Target, cystatin-B: MSCGKGMMCGGVSNVSTEADEKIQTICDGVKAAAEEKAGKKYEVFKAKSYTSQVVAGTNYFIKVHVGEEDHVHLRVWAKLPHQGSGTELSAIQQGKSHSDPIEYF

Starting minibinder, 89 residues: SNLTTDERADIISRLYEYVENGEYRAVWNLVALMARSSPNFKQHLLQWRENNKFEIRVTPKYRKDYIYFFALAEMLIEMVEEVEAEDAQ

Modelled complex:
């Protein structure tokens, strides 16, 4: 059986959800880390869509518009309260377009 | 019935807190409640176990956390199976 509709490897869905205020807040919280990893400053940092994976907390994979046609994909770990709470940027993929699908990384 | 992402996260966080505090009666009570009241609870635990198992294999960073939660998920699944066995008698 192929990876089920709405599911990909690692339990990350190949169908993304439109970003909301919660996801934008997560992105804002890791923006400085994203800029450090990318070596850039982002004047535009607008979350567009995401998928997630429930693990030790939640891993979010987020498409973020960073200006013109350019997007980045972020992997962000949102910890459980007793793990020292908060979010951490785990990885970034640069050079993405609005149409590039969000995939596990 | 079906759990939302936020409801699932809250339940798992509560179960984790109870386990860390040694409150095992509370763990059993919440697991039994969820197994009986939410048809998809066991499937969420099974998926949660597999997600942590996947990360153990591919992600060296935080591997200890993934191992811990894999073991926690297995324990909770066994409890659900015990509830199911009791209810089938």
């Amino acid at each position: 059986m192929s990876c089920g509709k709405g599911m990909m490897c690692g339990g990350v869905s190949n169908v993304s959800t439109e970003a909301d205020e919660k996801i934008q807040t997560i992105c804002d919280g890791v923006k400085a880390a994203a800029e450090e990893k990318a070596g850039k400053k982002y004047e535009v940092f607008k979350a567009k869509s995401y998928t997630s994976q429930v693990v030790a907390g939640t891993n979010y994979f987020i498409k973020v518009h960073v200006g013109e046609e350019d997007h980045v994909h972020l992997r962000v770990w949102a910890k459980l309260p007793h793990q020292g709470s908060g979010t951490e940027l785990s990885a970034i993929q640069q050079g993405k377009s609005h149409s590039d699908p969000i995939e596990y990384f | 019935s079906n759990l939302t992402t936020d409801e699932r996260a809250d339940i798992i966080s509560r179960l984790y807190e109870y386990v860390e505090n040694g409150e095992y009666r509370a763990v059993w009570n919440l697991v039994a409640l969820m197994a009986r009241s939410s048809p998809n609870f066991k499937q969420h635990l099974l998926q949660w176990r597999e997600n942590n198992k996947f990360e153990i294999r591919v992600t060296p960073k935080y591997r200890k956390d993934y191992i811990y939660f894999f073991a926690l998920a297995e324990m909770l699944i066994e409890m659900v199976e015990e509830v199911e066995a009791e209810d089938a008698q």

The site centered on target residues Q53 to A56, where a strand runs into a loop and presents two valines, V54 and V55. It was flanked by target G10, R75 and Y104 in one patch and by target W77 and L80 to Q83 in another. The binder met this surface with helices 1, 3 and 4 and the loop before helix 4. All structures and effects on binding were computed by a predictive model, and none was measured.

Each candidate was compared with the parent sequence, the best design up to that point, and its substitutions were kept only where stated. Residues belong to the binder unless assigned to the target.

I12M came out about level with the parent sequence in the prediction. Neither isoleucine nor methionine made a lasting contact with the target from this helix 1 position, so the exchange of hydrophobic side chains probably had little bearing on the interface.

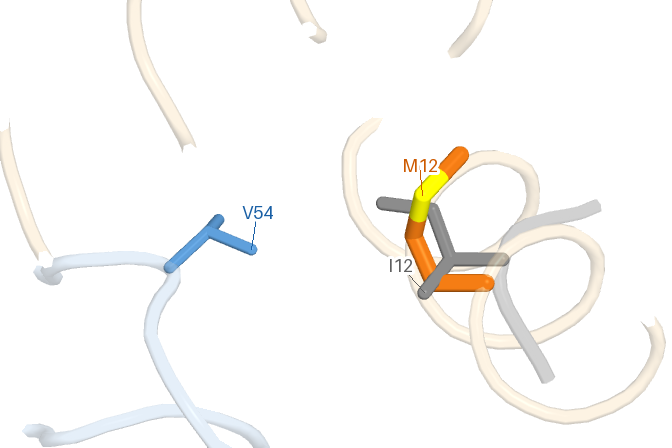
I12M is shown near target V54, with the old side chain in gray, the new one in orange and the target in blue. Each close-up shows one of several predicted models, with close polar atoms joined by dashes; the discussion ignores those that don't recur across predictions.

R8F+E55M was predicted to weaken binding. In helix 1, F8 reached target V54, which arginine had not engaged. In helix 3, E55 had formed hydrogen bonds to target Q53 and Y104 and a salt bridge to target R75, whereas methionine merely rested against target Y104. Losing this polar network may have outweighed the new packing.

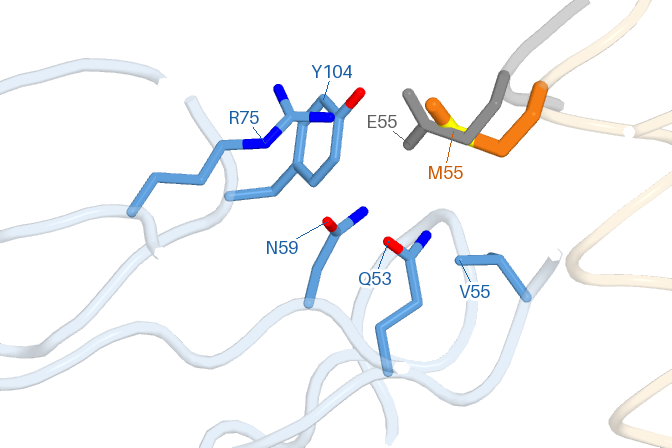
E55M is shown among target Q53, R75 and Y104.

With S13N+E17S+E55D, the candidate came out far behind in the prediction. E17 had lain against target H82, and S13 had grazed target L80 and P81. No reliable complex emerged, so new contacts could not be assigned. Aspartate may have been too short to reach the partners of E55, but its effect was not isolated.

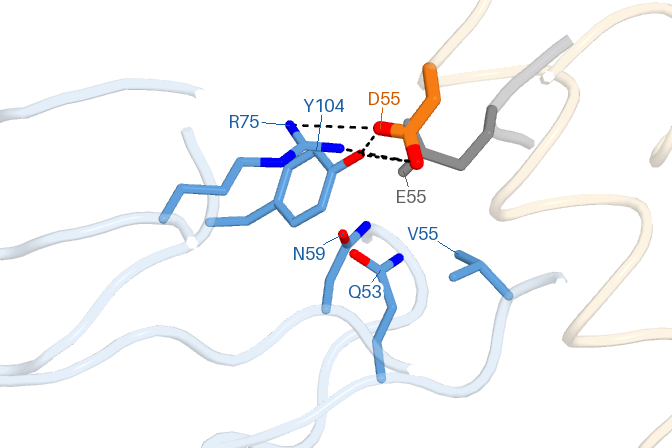
E55D appears with target Q53, R75 and Y104.

R8F alone was computed to be favorable and entered the parent sequence. The phenyl ring settled against target V54, a plausible match of two nonpolar surfaces. A9 also met that valine, and N51 gained a hydrogen bond to the backbone of target G11. This result pointed to E55M as the liability in the earlier pair.

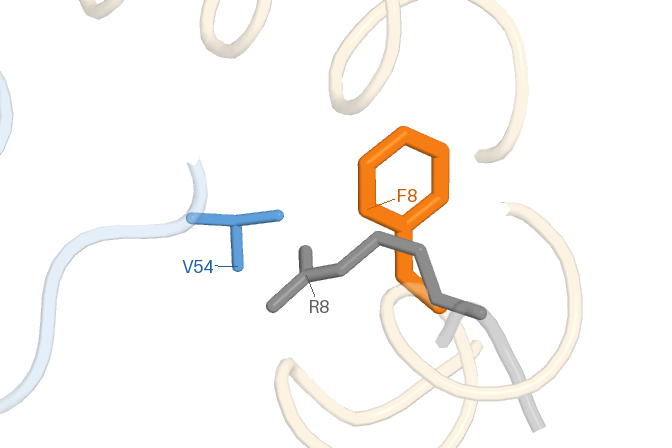
R8F is shown beside target V54.

N52R+R57N, both in helix 3, was predicted to weaken binding greatly. N52 had sat against target V55 and R57 against target M1, but the candidate could not be placed with confidence. A long, charged arginine may have fitted poorly beside the target's hydrophobic loop, although either substitution could have contributed.

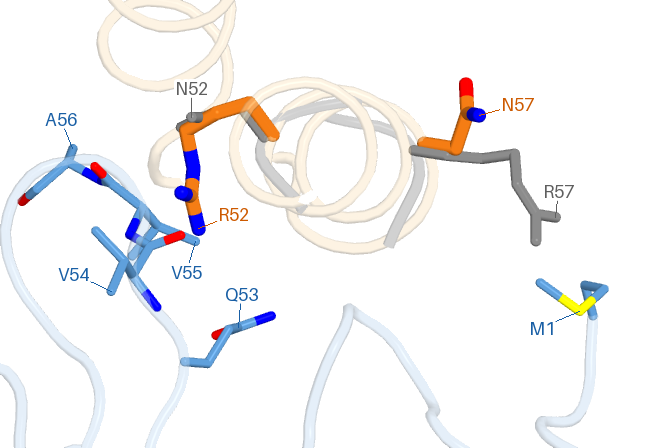
N52R+R57N is overlaid on the parent sequence's pose, with target M1 and Q53 to A56.

Y16V+Y62R came out ahead in the prediction, and both substitutions were carried forward. The smaller V16 retained contact with target L80 and H82. In the loop, R62 still lay against target W77 and replaced a hydrogen bond to target E88 with a salt bridge. S13 also gained packing against target P81 and hydrogen bonds with target H82. Charge pairing, a closer fit of helix 1, or both may have helped.

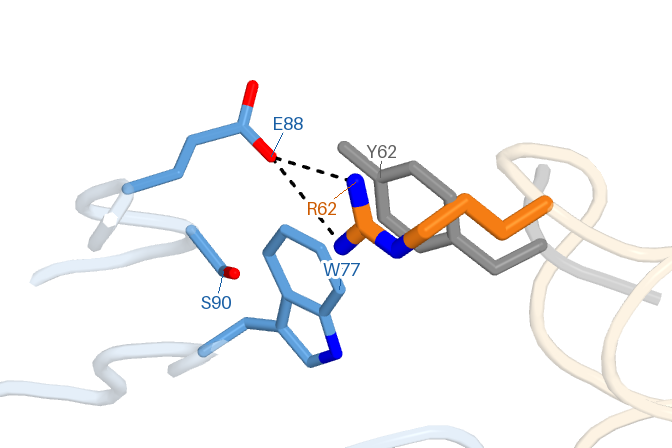
Y62R is shown with target W77, E88 and S90.

The prediction placed Q47F+F54S+E55N far behind. F47 gained contact with target G10 and G11, but S54 gave up the aromatic packing against target G10 and Y104. N55 kept neither the salt bridge to target R75 nor the hydrogen bond to target Y104. New contacts elsewhere apparently could not compensate for releasing this patch.

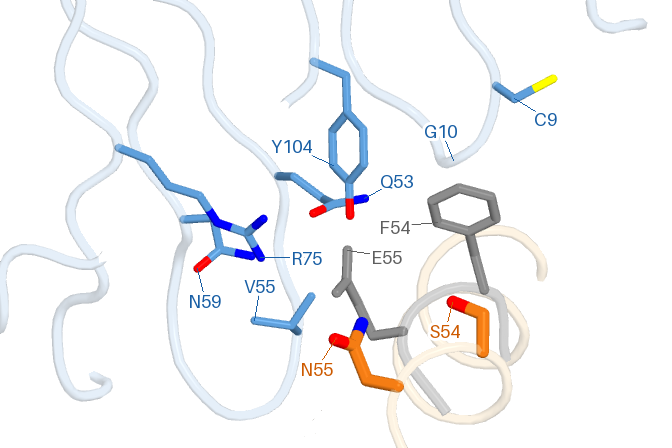
F54S+E55N appears with target G10, Q53, R75 and Y104.

D10H+N51L was computed to be unfavorable. H10 made fuller contact with target P81 than aspartate had, and L51 lay against target G11 and Q53. However, the hydrogen bond from N51 to the backbone of target V54 disappeared, and F54 parted from target G10. Leucine's lack of a polar group was one plausible cause.

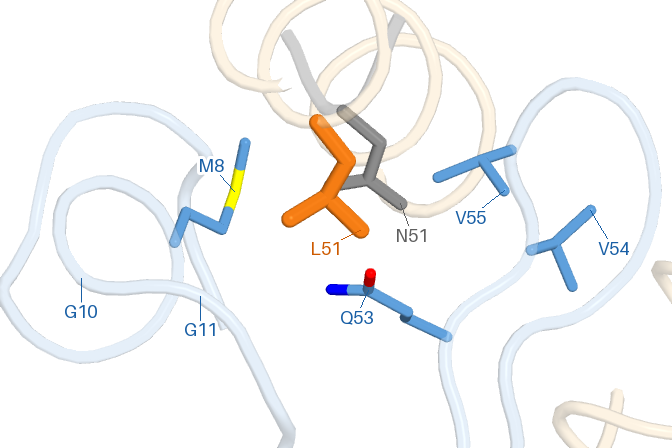
N51L is shown with target G11, Q53 and V54.

Weaker binding was predicted for A9Y+W48Y. Where alanine had made only glancing contact, Y9 packed broadly between target V54 and P81 and formed hydrogen bonds to target T58 and the backbone of target K79. Y48 preserved the tryptophan's contacts with target V54 and V55. F8 lost its hold on target V54, perhaps displaced by Y9, but the contacts did not clearly explain the result.

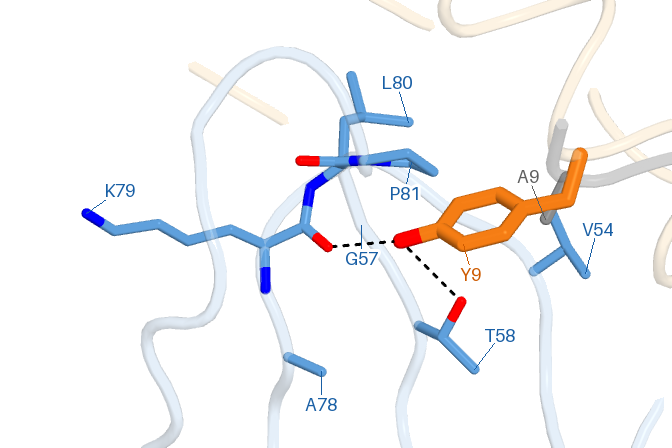
A9Y is shown among target V54, T58, K79, L80 and P81.

V16Y+E17Y+W48R was computed to be strongly unfavorable, and no dependable binding arrangement was found. V16 and E17 had both touched target H82, while W48 had covered target V54 and V55 and bonded to the latter's backbone. Since the starting design had accommodated Y16, the likelier causes were the bulk of Y17 or the charge of R48 beside the valines.

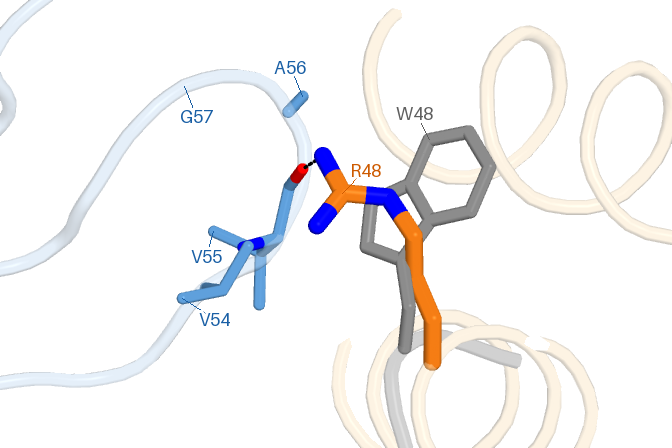
W48R appears beside target V54 to G57.

E20R+R57K came out behind in the prediction. At position 20 in helix 1, arginine lost the glutamate's hydrogen bond to target H82 and only brushed target Q83, while K57 no longer reached target M1. S13 also exchanged its hydrogen bonds with target H82 for bonding to the backbone of target P81, suggesting a less favorable seating of the helix.

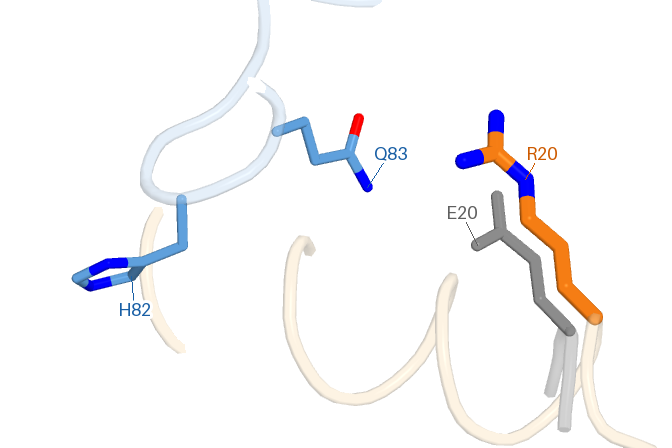
E20R is shown with target H82 and Q83.

S13I+K61R+R62I was predicted to weaken binding. I13 lost the serine's hydrogen bonds with target H82, and V16 and E17 also drew away from that histidine. R61 kept the lysine's salt bridge to target E88, whereas I62 retained only the packing against target W77. Polar contacts were thus lost in two places, and either loss may have mattered.

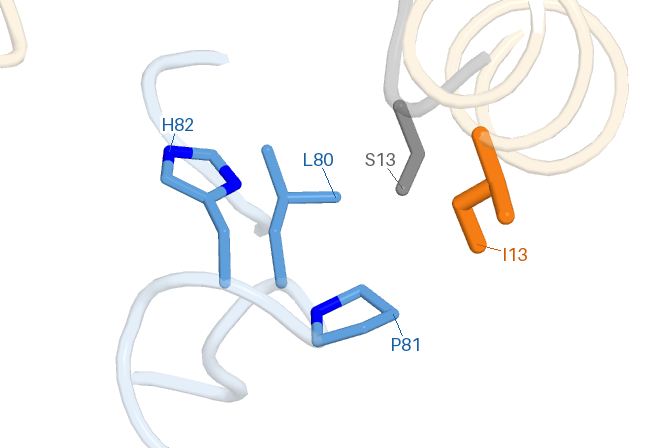
S13I is shown beside target L80, P81 and H82.

The single substitution V16R was computed to be unfavorable. Valine had nestled against target L80 and H82, but arginine only skimmed target Q83, and S13 and E17 lost interactions with target H82. This position appeared better served by a side chain able to pack against the target's leucine than by a flexible, charged one.

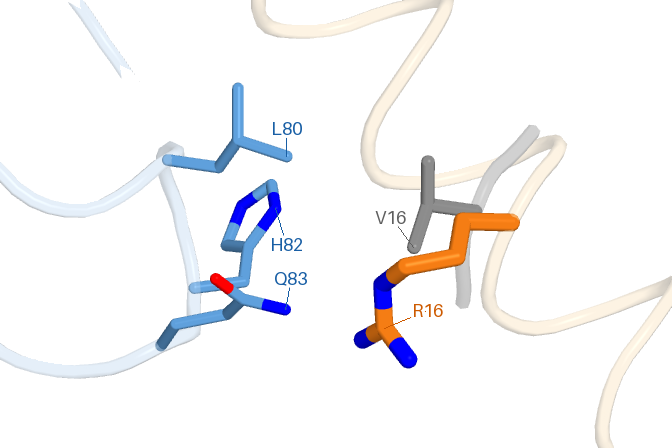
V16R appears with target L80, H82 and Q83.

E20Q fell behind the parent sequence in the prediction. Although similar in size to glutamate, glutamine did not maintain the hydrogen bond to target H82. V16 also lost target L80, and E17 lost target H82. In this background, the carboxylate probably helped to hold helix 1 against the target.

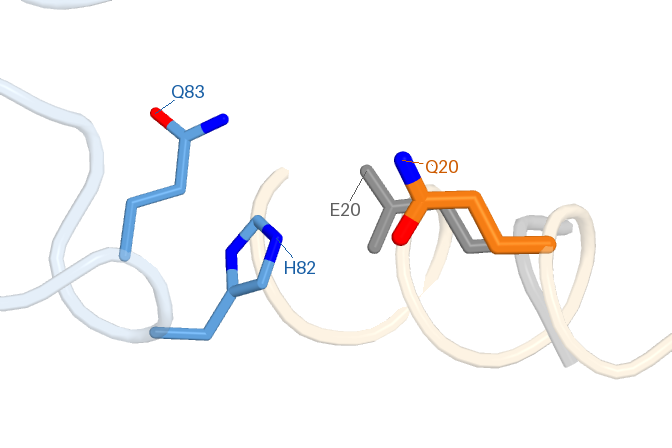
E20Q is shown near target H82 and Q83.

For Q47L+N51Q+F69Y, the computed effect was unfavorable. Position 47 remained marginal, and the longer Q51 touched target Q53 but lost the hydrogen bond to the backbone of target V54. In helix 4, Y69 kept target A56 and bonded to target Q83, but both it and V16 left target L80. Losing the backbone bond or uncovering the leucine could have accounted for the result.

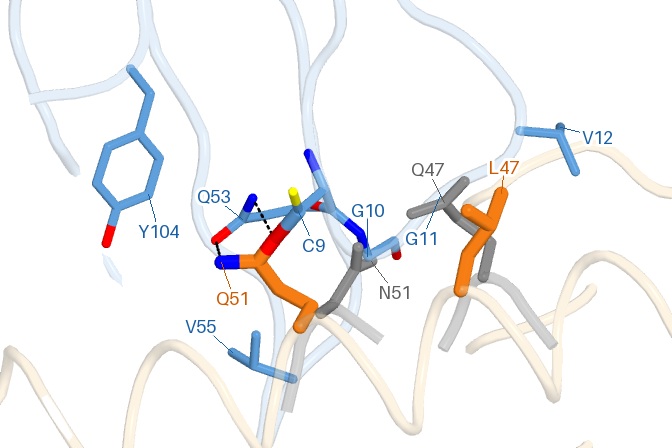
Q47L+N51Q is shown with target G10, G11, Q53 and V55.

Y66W, in helix 4, was predicted to weaken binding substantially. Tryptophan lay against target V55 and A56 as tyrosine had, and the only contact lost was between F54 and target G10. The larger ring may have strained the fit, but the contacts did not explain so large an effect.

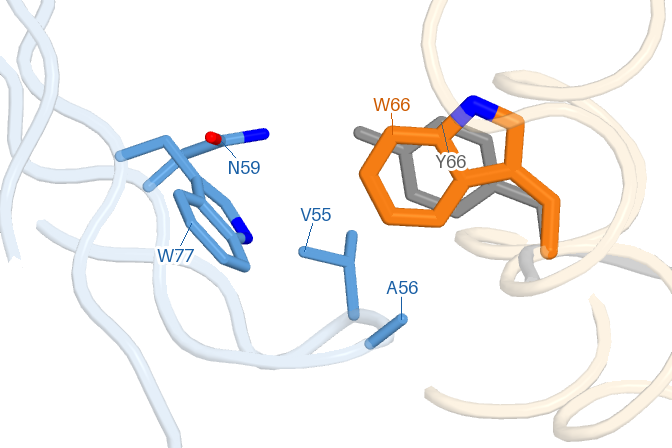
Y66W appears with target V55, A56, N59 and W77.

S13Y+E20T+F69M was predicted to strengthen binding, and all three substitutions were kept. Y13 traded the serine's hydrogen bonds with target H82 for packing across target L80 and P81 and a hydrogen bond to target S85. T20 scarcely reached target H82, while M69 preserved the phenylalanine's contacts with target A56 and L80. R62 gained a hydrogen bond to the backbone of target A56, and E55 lost its salt bridge. The tyrosine may have made the earlier bonds to the histidine dispensable, although no substitution was tested separately.

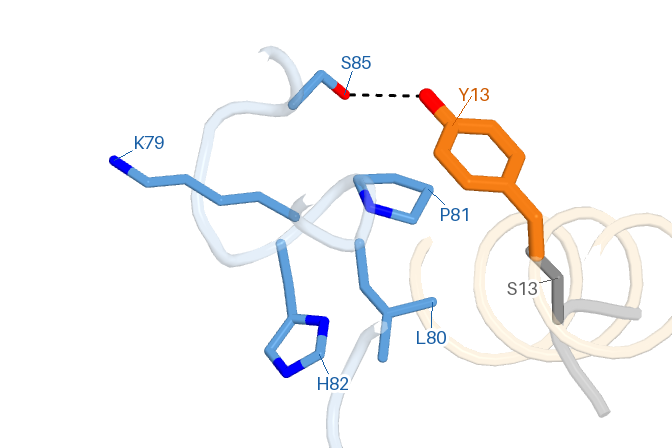
S13Y is shown with target L80, P81, H82 and S85.

The best design overall carried R8F+S13Y+Y16V+E20T+Y62R+F69M. It came out far ahead of the starting design in the prediction, with a confidently modelled interface.

Final sequence: SNLTTDEFADIIYRLVEYVTNGEYRAVWNLVALMARSSPNFKQHLLQWRENNKFEIRVTPKRRKDYIYMFALAEMLIEMVEEVEAEDAQ

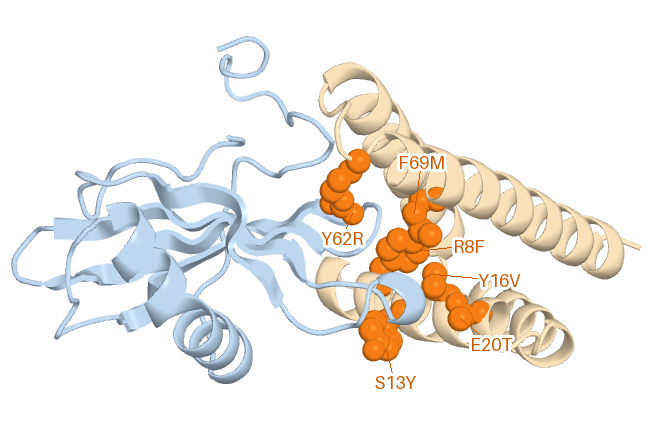
The final complex is shown with the target in pale blue, the binder in pale orange and side chains that differ from the start as orange spheres.

Taken together, the predictions favored a binder that surrounded target V54 to A56 with aromatic side chains, namely F8, W48 and Y66, while W48, N51, N52 and R62 formed hydrogen bonds to the backbone of that segment. Beside target Y104, they favored the ring of F54 and the hydrogen-bonding glutamate E55, whose salt bridge was not required in the final model. Target L80 and P81 were best covered by the largely nonpolar group of Y13, V16 and M69. Glutamate was preferred at position 20 while S13 bonded to target H82, but threonine was accommodated alongside Y13 and M69. Of the retained substitutions, only R8F was shown to be favorable on its own in the predictions.

The clearest computed liabilities were a larger ring at position 66, arginine at 16 and methionine at 55. Candidates that replaced W48, N51, N52 or F54 also fell behind, though always with other substitutions present. Added contacts did not by themselves improve a candidate, and the predictions favored new packing that left the central aromatic residues and backbone hydrogen bonds in place.